# Fitting an antibody to a bacterial four helix bundle protein

The antibody in this tutorial covers a largely helical surface on a bacterial four helix bundle protein, where hydrophobic side chains and small glycines lie among charged and polar neighbours.

Target sequence: MMDQAPGISRTLSRQLLRSGTSIGANVEEGQASQSRADFVAKYSIACKEARETHYWLRLLSASEIVPTEKLKDLLDEADQLVAILISIVKKCRANNRKGDTKLEA

Starting antibody variable domains: VH: QVQLVQSGGEVKKPGASVKVSCKASGYTIDDHGMSWVRQAPGQGLEWMGWIYPDDSVLKYAQKVQGRVSMTIDTHTSTANMELRSLRSDDTAVYYCAKYDFGGSGGRIYFAMDVWGQGTTVTVSS VL: DVVMTQSPLSLPVTLGQPASISCRSSQSLQSLFFGTSLSWFQQRPGQSPRRLIYKVSDRASGVPDRFSGSGSGTDFTLKISRVEAEDVGVYYCMQGRLSSSTFGGGTKVEIK

A model of the two together, with the target as the first chain:
């Protein structure tokens, strides 16, 4: 997908790979967390990484290194994932102010 | 245990609307999604959409776009799906299913794990 | 618009014998963020669907180990090592992308 002009393409590809895979890594860590606070912290990081991934995809689209049509699904996926993560973090923070111990099974 | 209990079956005329509710228990609804799936008589499963507990965090299937509305009320732990402008081919059993995601190997996975018992909606003139 | 194709549509099996159900996607189910969200569901007569397998091969809690999932790329398989009477029903594969979830057409398992 990114066999383009050297330098710029390699930099963007490396940034996309780093931020994209960090989303899943932080979700996995949050799901293994022992506290609601740690869960929220990990999902907040996942959200930041999803926003960064969306930025790199938009940069690729605007620079015309990759045609926008080929990026459309990835852009949509990143945007939706950001929205989901924000929703979860926002709801968890509202409940955290009421009581931390509610989240344990 | 996680449980989804749906509202009772309904008979509707073409052009009417139906609202199917799905009450969740055994988990915290705040950080989970809900998916809706229907099954016409003698046919397979058809996805209708998913929603997370924020009114703007949702996706509808193209076939029902414009006629469907989904909500989650976290105070009552209840998801609702409304289908408007009903037609005879909307006759189906409607299911809610808990819609979750997880991380593994740097990737995100989605799954429907627990399903409601189903709500039969019959559209007839 | 991922199309999921199941085969066979009908699968009569003898009690105690193995059964195998195939599911093929019209495109790879993996992307930059998403792994292969391929699930299998069982729907017994008159019941709602029940999850058997998720993430291609992970068994859901309470599912007997005679059920196994495998596959990669676009080709996936559900196997029942020894069919029991309670396994009668319709089996569906599903892919779970955020843009849409798509089910296979179903495979009806019957005891012959």
């Amino acid at each position: 997908m990114m066999d383009q002009a050297p330098g710029i393409s390699r930099t963007l590809s490396r940034q996309l790979l780093r931020s994209g895979t960090s989303i899943g890594a932080n979700v996995e860590e949050g799901q293994a967390s022992q506290s609601r606070a740690d869960f929220v912290a990990k999902y907040s990081i996942a959200c930041k990484e999803a926003r960064e991934t969306h930025y790199w995809l938009r940069l690729l689209s605007a620079s015309e290194i990759v045609p926008t049509e080929k990026l459309k699904d990835l852009l949509d996926e990143a945007d939706q994932l950001v929205a989901i993560l924000i929703s979860i973090v926002k709801k968890c923070r509202a409940n955290n102010r009421k009581g931390d111990t509610k989240l344990e099974a | 245990q996680v449980q989804l209990v749906q509202s009772g079956g309904e008979v509707k005329k073409p052009g009417a609307s139906v609202k199917v509710s799905c009450k969740a228990s055994g988990y915290t609804i705040d950080d989970h999604g809900m998916s809706w799936v229907r099954q016409a008589p003698g046919q397979g499963l058809e996805w209708m959409g998913w929603i997370y507990p924020d009114d703007s965090v949702l996706k509808y299937a193209q076939k029902v776009q414009g006629r469907v509305s989904m909500t989650i009320d976290t105070h009552t732990s209840t998801a609702n799906m409304e289908l408007r402008s009903l037609r005879s081919d909307d006759t189906a059993v409607y299911y809610c299913a808990k819609y979750d995601f997880g991380g593994s190997g740097g990737r995100i996975y989605f799954a429907m794990d627990v399903w409601g018992q189903g709500t039969t909606v019959t559209v007839s003139s | 618009d991922v199309v999921m194709t199941q085969s066979p549509l009908s699968l009569p099996v003898t009690l105690g014998q193995p059964a195998s159900i195939s599911c093929r996607s019209s495109q790879s189910l993996q992307s930059l963020f998403f792994g292969t969200s391929l699930s299998w569901f069982q729907q017994r007569p008159g019941q709602s669907p029940r999850r058997l397998i998720y993430k291609v091969s992970d068994r859901a809690s309470g599912v007997p180990d005679r059920f196994s999932g495998s596959g990669s790329g676009t080709d996936f398989t559900l196997k029942i090592s020894r069919v029991e009477a309670e396994d009668v029903g319709v089996y569906y594969c599903m892919q779970g992308r955020l843009s849409s979830s798509t089910f296979g057409g179903g495979t009806k398992v019957e005891i012959k």

Antibody residues carry H: for the heavy chain or L: for the light chain, and target residues have no prefix. Numbering is sequential along each chain, and the antibody's binding loops are called CDRs. Every structure and binding effect here is computed, not measured. Each candidate is made from the working design, the best so far, and compared with it.

## CDR-H1 and CDR-L1

Problem: What happens when H:glycine 33 to serine, in CDR-H1, is combined with L:glycine 35 to proline, in CDR-L1?

Solution: Predicted affinity falls sharply, and both mutations are dropped. Neither glycine has a steady target contact, nor does H:Ser33, and L:Pro35 only grazes Glu28. Yet the antibody shifts, gaining CDR-L1 contacts with Gly20 and Gly24 while losing salt bridges to Arg36 and Lys90. Either glycine may support its loop's shape.

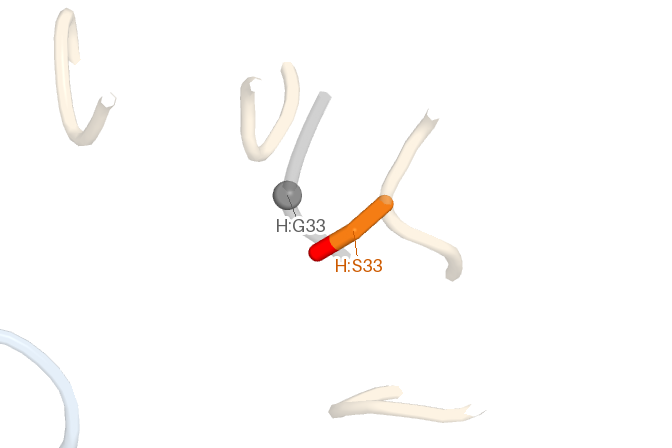
H:glycine 33 to serine, with no target residue near enough to draw; close-ups show old side chains in gray, new ones in orange and target residues in blue. The close-ups each come from a single predicted structure, whose polar contacts are dashed; some don't hold up in repeat predictions, and the text doesn't count them.

## The glycines of CDR-H3

Problem: How does the complex respond to H:glycine 103 to asparagine?

Solution: The mutation is predicted to destabilize it greatly and is set aside. The backbone of H:Gly103 hydrogen-bonds to Gln31, whereas the candidate cannot be placed reliably on the target. Perhaps this spot lacks room for a larger residue.

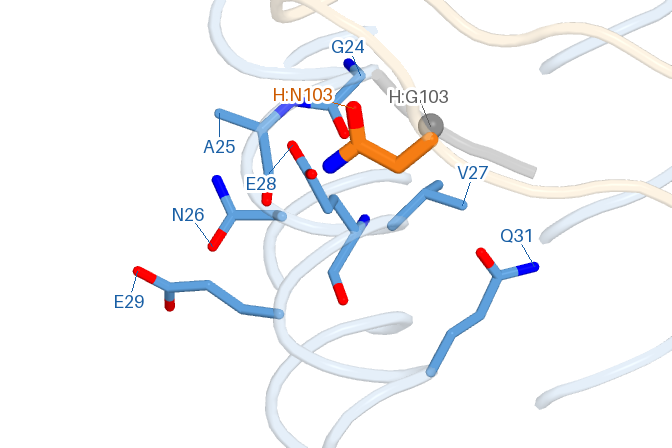
H:glycine 103 to asparagine, overlaid on the earlier pose near Gly24, Val27, Glu28 and Gln31.

Problem: Further along the loop, what does H:glycine 105 to serine do?

Solution: Predicted affinity falls, so glycine stays. H:Gly105 brushes Glu28, while serine lightly touches Gln31, Phe39 and Tyr43 in a shifted pose. New backbone hydrogen bonds to Gln31 and Lys91 form elsewhere, but the Arg36 and Lys90 salt bridges disappear. Serine may favor a less suitable loop shape.

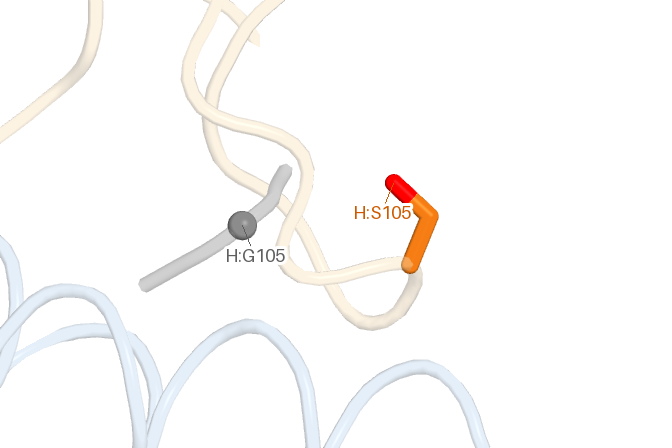
H:glycine 105 to serine, with the old binder overlaid on the new pose and no target residue within drawing range.

## Side chains of CDR-H2 and CDR-L1

Problem: In CDR-H2, H:aspartate 54 to serine removes a charge. What follows?

Solution: Predicted affinity holds about level, and the working design is unchanged. The aspartate's salt bridge with Lys90 gives way to hydrogen bonds with Ser87 and the Ala83 backbone, plus packing against Ile86 and Ser87. The pose shifts too, with gains and losses that appear to cancel.

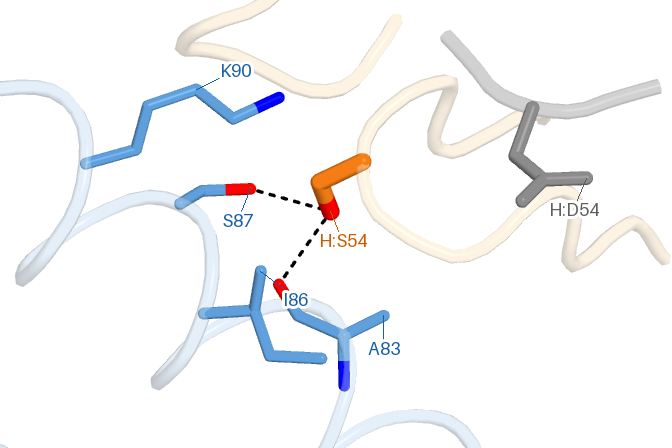
H:aspartate 54 to serine beside Ala83, Ile86, Ser87 and Lys90, with the old binder overlaid on the new pose.

Problem: What comes of L:phenylalanine 33 to isoleucine, which exchanges a ring for a branched chain in CDR-L1?

Solution: Predicted affinity rises, and this candidate becomes the working design. Phenylalanine lies against Gly20, Ile23, Thr53, Leu57, Glu77 and Ala78. Isoleucine keeps Ile23, Thr53 and Ala78 and adds Leu74. A compact aliphatic group may fit this mostly nonpolar patch more comfortably than a broad ring.

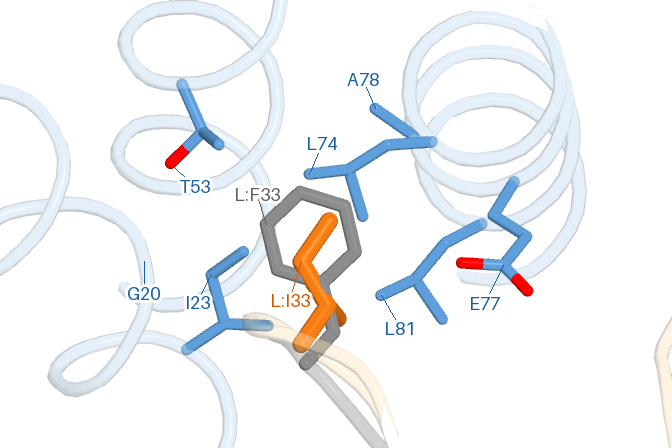
L:phenylalanine 33 to isoleucine among Ile23, Thr53, Leu74, Glu77 and Ala78.

## Glancing contacts in CDR-H3 and CDR-H1

Problem: How does H:arginine 107 to proline fare in CDR-H3?

Solution: It is predicted to destabilize the complex severely and is discarded. Arginine just reaches Gly24, and proline has no lasting contact. Its neighbour H:Ile108 trades Val27 for Leu81, while L:Ile33 loses Ile23. Proline restricts the backbone and removes an amide hydrogen, which could disturb the surrounding packing.

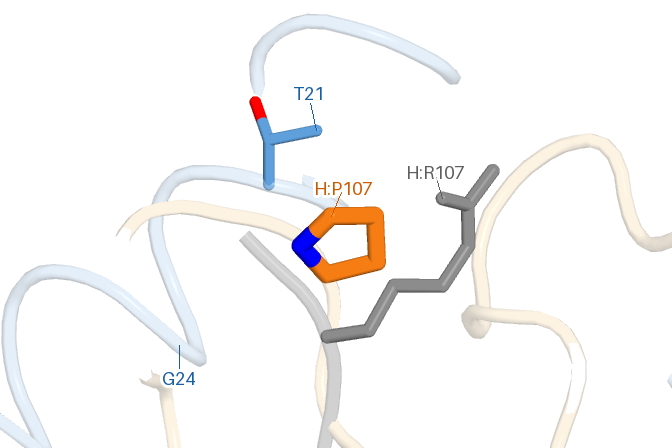
H:arginine 107 to proline near Thr21 and Gly24.

Problem: What is the effect of H:threonine 28 to phenylalanine in CDR-H1?

Solution: Predicted affinity hardly moves, and threonine is retained. A faint contact with Arg36 is replaced by packing against Arg97. That arginine lies in a target loop, whose mobility may limit the value of the contact.

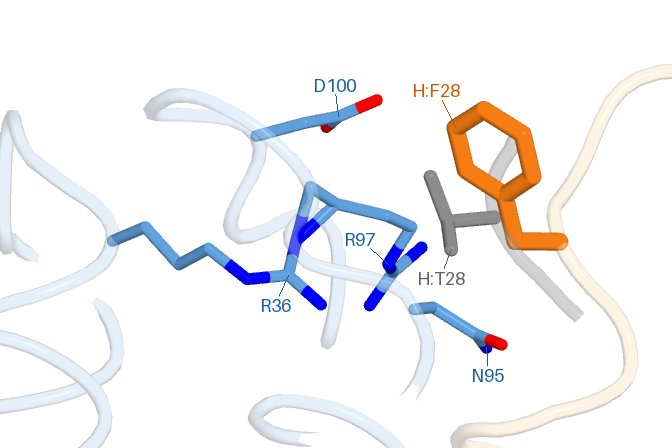
H:threonine 28 to phenylalanine with Arg36, Asn95, Arg97 and Asp100.

## The helical face from Val27 to Ile88

Problem: Suppose H:phenylalanine 101 to lysine, in CDR-H3, accompanies L:arginine 97 to asparagine, in CDR-L3. What results?

Solution: A steep fall in predicted affinity rules out the pair. H:Phe101 nestles among Val27, Tyr43, Ile84, Leu85 and Ile88, and L:Arg97 forms a salt bridge with Glu77. The candidate's pose is too uncertain to assign new contacts. Burying a charge and removing a salt bridge could both be costly, but their effects cannot be separated.

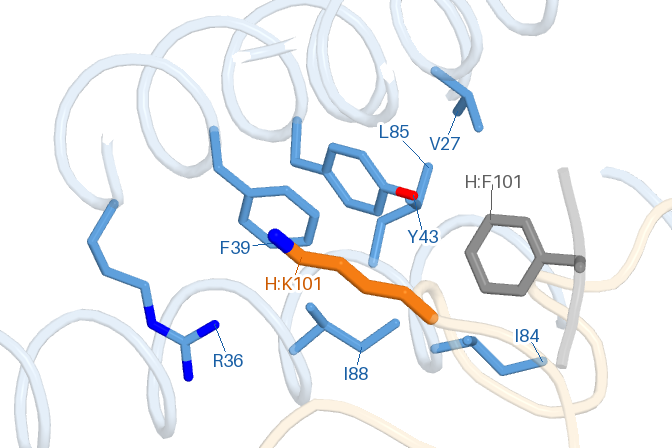
H:phenylalanine 101 to lysine, overlaid on the earlier pose among Val27, Tyr43, Ile84, Leu85 and Ile88.

Problem: What about H:valine 57 to lysine, in CDR-H2, with H:phenylalanine 101 to glutamate?

Solution: Together they are predicted to destabilize the complex, and neither is kept. The antibody adopts a different pose. Where valine meets Ala83, Ile84 and Ser87, lysine meets Val82 and Ala83 and forms a salt bridge with Asp79. Glutamate retains Ile84 and Ile88 but loses Val27, Tyr43 and Leu85, and its backbone bonds to Lys91 instead of Gln31. Lost hydrophobic packing plausibly outweighs the new charge pair.

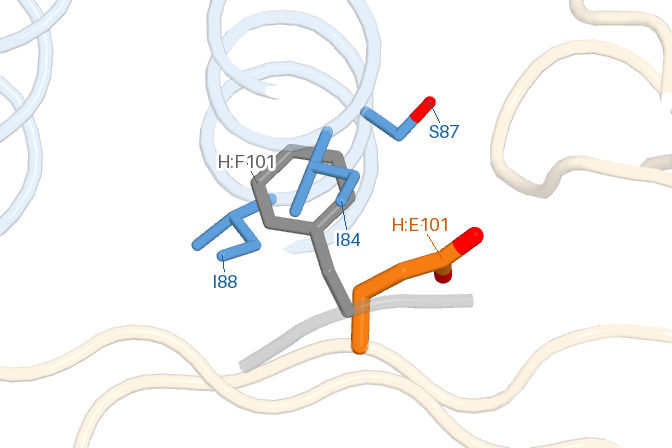
H:phenylalanine 101 to glutamate beside Ile84, Ser87 and Ile88, with the old binder overlaid on the new pose.

Problem: H:serine 104 to threonine adds a methyl group to CDR-H3. How does the candidate compare?

Solution: Predicted affinity falls a long way, so serine remains. Serine skims Gly24 and Glu28, and threonine only Glu28. Elsewhere, backbone hydrogen bonds appear, but H:Phe101 loses Tyr43. Branching near the backbone may distort the loop, though the contacts do not fully explain so large a loss.

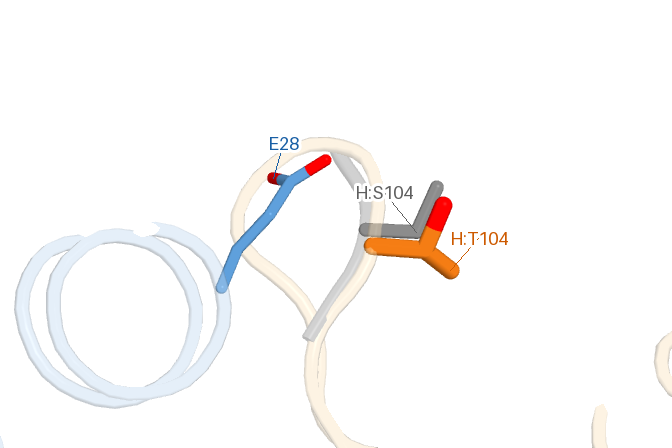
H:serine 104 to threonine next to Glu28.

Problem: Where does H:tyrosine 52 to alanine, in CDR-H2, leave the complex?

Solution: Strong destabilization is predicted, and the mutation is rejected. Tyrosine rests against Ile84 and Ile88, whereas alanine scarcely reaches Ile84 and Ser87. H:Pro53 picks up Ile88, but L:Ile33 loses Ile23 and Ala78. A methyl group probably cannot replace the ring's cover of the hydrophobic helix surface.

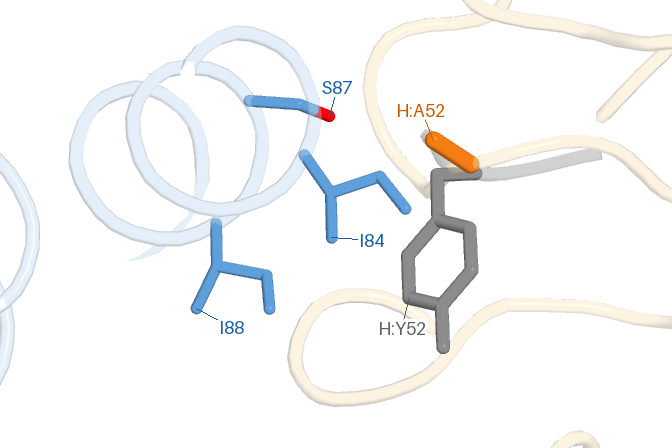
H:tyrosine 52 to alanine facing Ile84, Ser87 and Ile88.

Problem: What if CDR-H3 takes both H:glycine 102 to serine and H:serine 104 to glycine?

Solution: Predicted affinity is essentially unchanged, and the working design stands. Before and after, H:102 lightly touches Val27 and Gln31, and H:104 does the same with Gly24 and Glu28. These small residues seem exchangeable, at least as a pair.

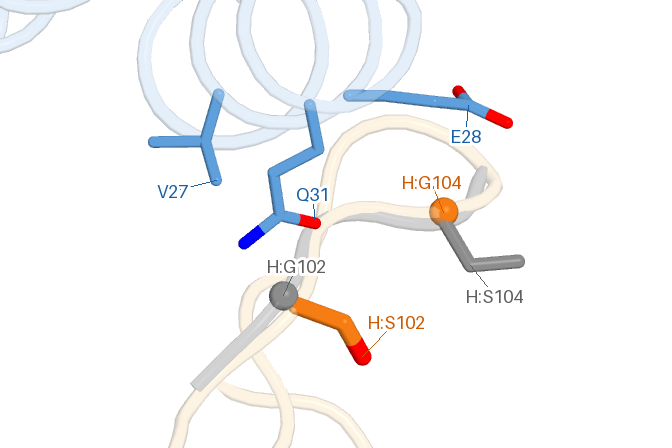
H:glycine 102 to serine and H:serine 104 to glycine alongside Val27, Glu28 and Gln31.

Problem: How does H:phenylalanine 101 to tyrosine perform together with H:serine 104 to threonine?

Solution: Predicted affinity falls heavily, and both are left behind. Tyrosine keeps Val27, Tyr43, Ile88 and the backbone bond to Gln31. It adds a hydrogen bond to Tyr43 but loses Ile84 and Leu85. Threonine again grazes only Glu28. Because threonine alone causes a large predicted loss, tyrosine's own effect remains unknown.

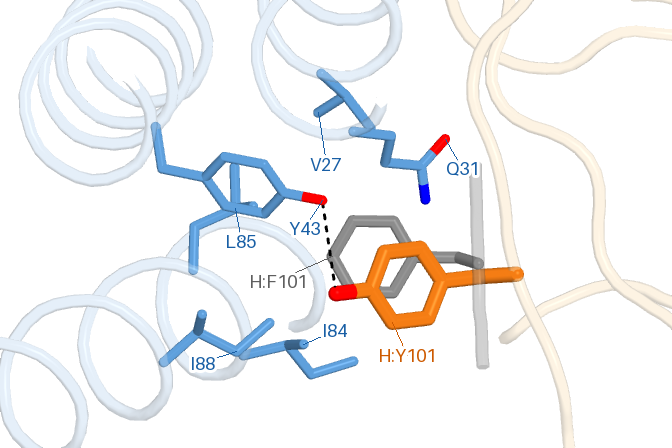
H:phenylalanine 101 to tyrosine amid Val27, Gln31, Tyr43, Ile84, Leu85 and Ile88.

## Around the helix from Gly20 to Gln31

Problem: What follows from H:tryptophan 50 to leucine, in CDR-H2, with H:glycine 106 to asparagine, in CDR-H3?

Solution: The pair is predicted to stabilize the complex, and both enter the working design. Tryptophan contacts Ile84, while leucine has no steady target partner. Glycine skims Gly20, Thr21, Gly24 and Ala25, while asparagine settles against Thr21. Elsewhere, Ile88 passes from H:Tyr52 to H:Asp31, H:Thr28 meets Arg97, and H:Asp54 hydrogen-bonds to Ser87. The gain may reflect the Thr21 contact or this rearrangement, and neither mutation can be credited alone.

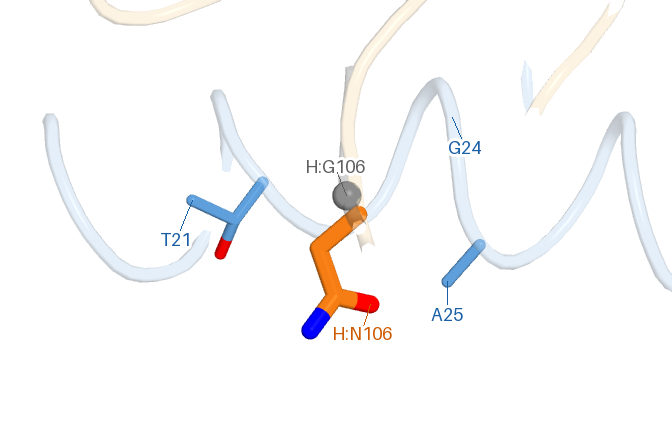
H:glycine 106 to asparagine by Thr21, Gly24 and Ala25.

Problem: What do H:glycine 103 to histidine, in CDR-H3, and L:serine 31 to leucine, in CDR-L1, do together?

Solution: Predicted affinity falls sharply, so neither is carried forward. Histidine leans on Glu28 and lacks glycine's backbone bond to Gln31. Leucine lies against Glu77, where serine only brushes Leu74, and L:Ile33 trades Ile23 for Gly20. The result fits the earlier suggestion of limited room at H:103, although leucine may contribute.

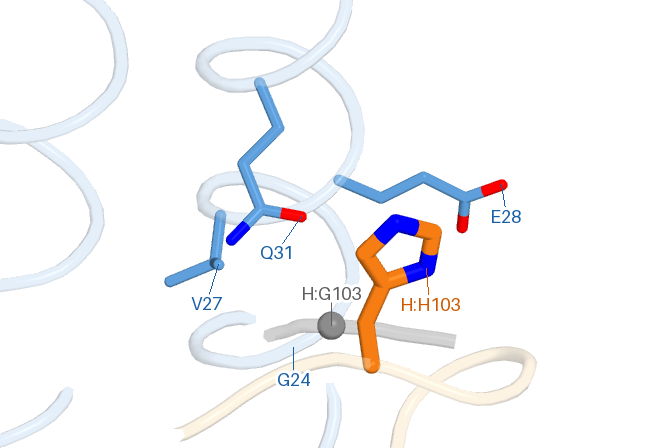
H:glycine 103 to histidine near Gly24, Val27, Glu28 and Gln31.

## The whole interface

The best design combines L:phenylalanine 33 to isoleucine, H:tryptophan 50 to leucine and H:glycine 106 to asparagine. Its predicted affinity is far above that of the start, and its interface is modelled with confidence.

Final sequences: VH: QVQLVQSGGEVKKPGASVKVSCKASGYTIDDHGMSWVRQAPGQGLEWMGLIYPDDSVLKYAQKVQGRVSMTIDTHTSTANMELRSLRSDDTAVYYCAKYDFGGSGNRIYFAMDVWGQGTTVTVSS VL: DVVMTQSPLSLPVTLGQPASISCRSSQSLQSLIFGTSLSWFQQRPGQSPRRLIYKVSDRASGVPDRFSGSGSGTDFTLKISRVEAEDVGVYYCMQGRLSSSTFGGGTKVEIK

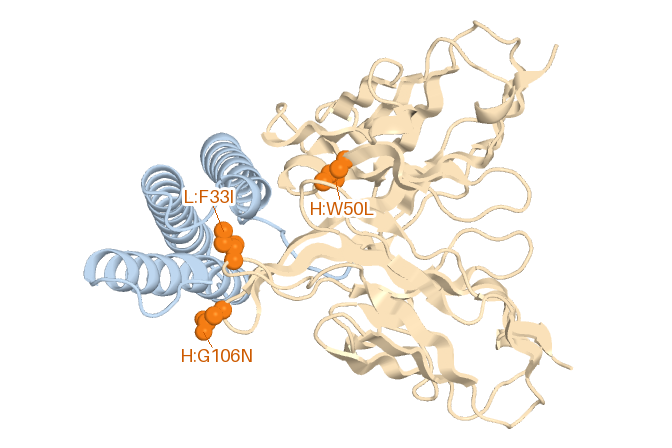
The final complex, with the target pale blue, the binder pale orange and side chains that differ from the start as orange spheres.

The predictions favor hydrophobic side chains matched to each patch. Aromatic H:Phe101 spans Val27, Tyr43 and the Ile84 to Ile88 stretch, and H:Tyr52 covers Ile84. At L:33, isoleucine suits the patch around Ile23 and Leu74 better than phenylalanine does. H:Leu50 and H:Asn106 are favored as a pair.

Polar contacts complete the modelled interface: the H:Gly103 backbone with Gln31, L:Arg97 with Glu77, and heavy-chain aspartates with Lys91 and Arg97. Serine serves about as well as aspartate at H:54, and phenylalanine as well as threonine at H:28. The target's tail, Asp100 to Ala105, also contacts both chains, though its contribution is untested.

In CDR-H3, the predictions favor glycine at H:103 and H:105 and a small, unbranched residue at H:104. They argue against proline at H:107 and alanine at H:52. On evidence from paired mutations only, they also discourage a charge at H:101 and replacing H:Gly33 and L:Gly35 together.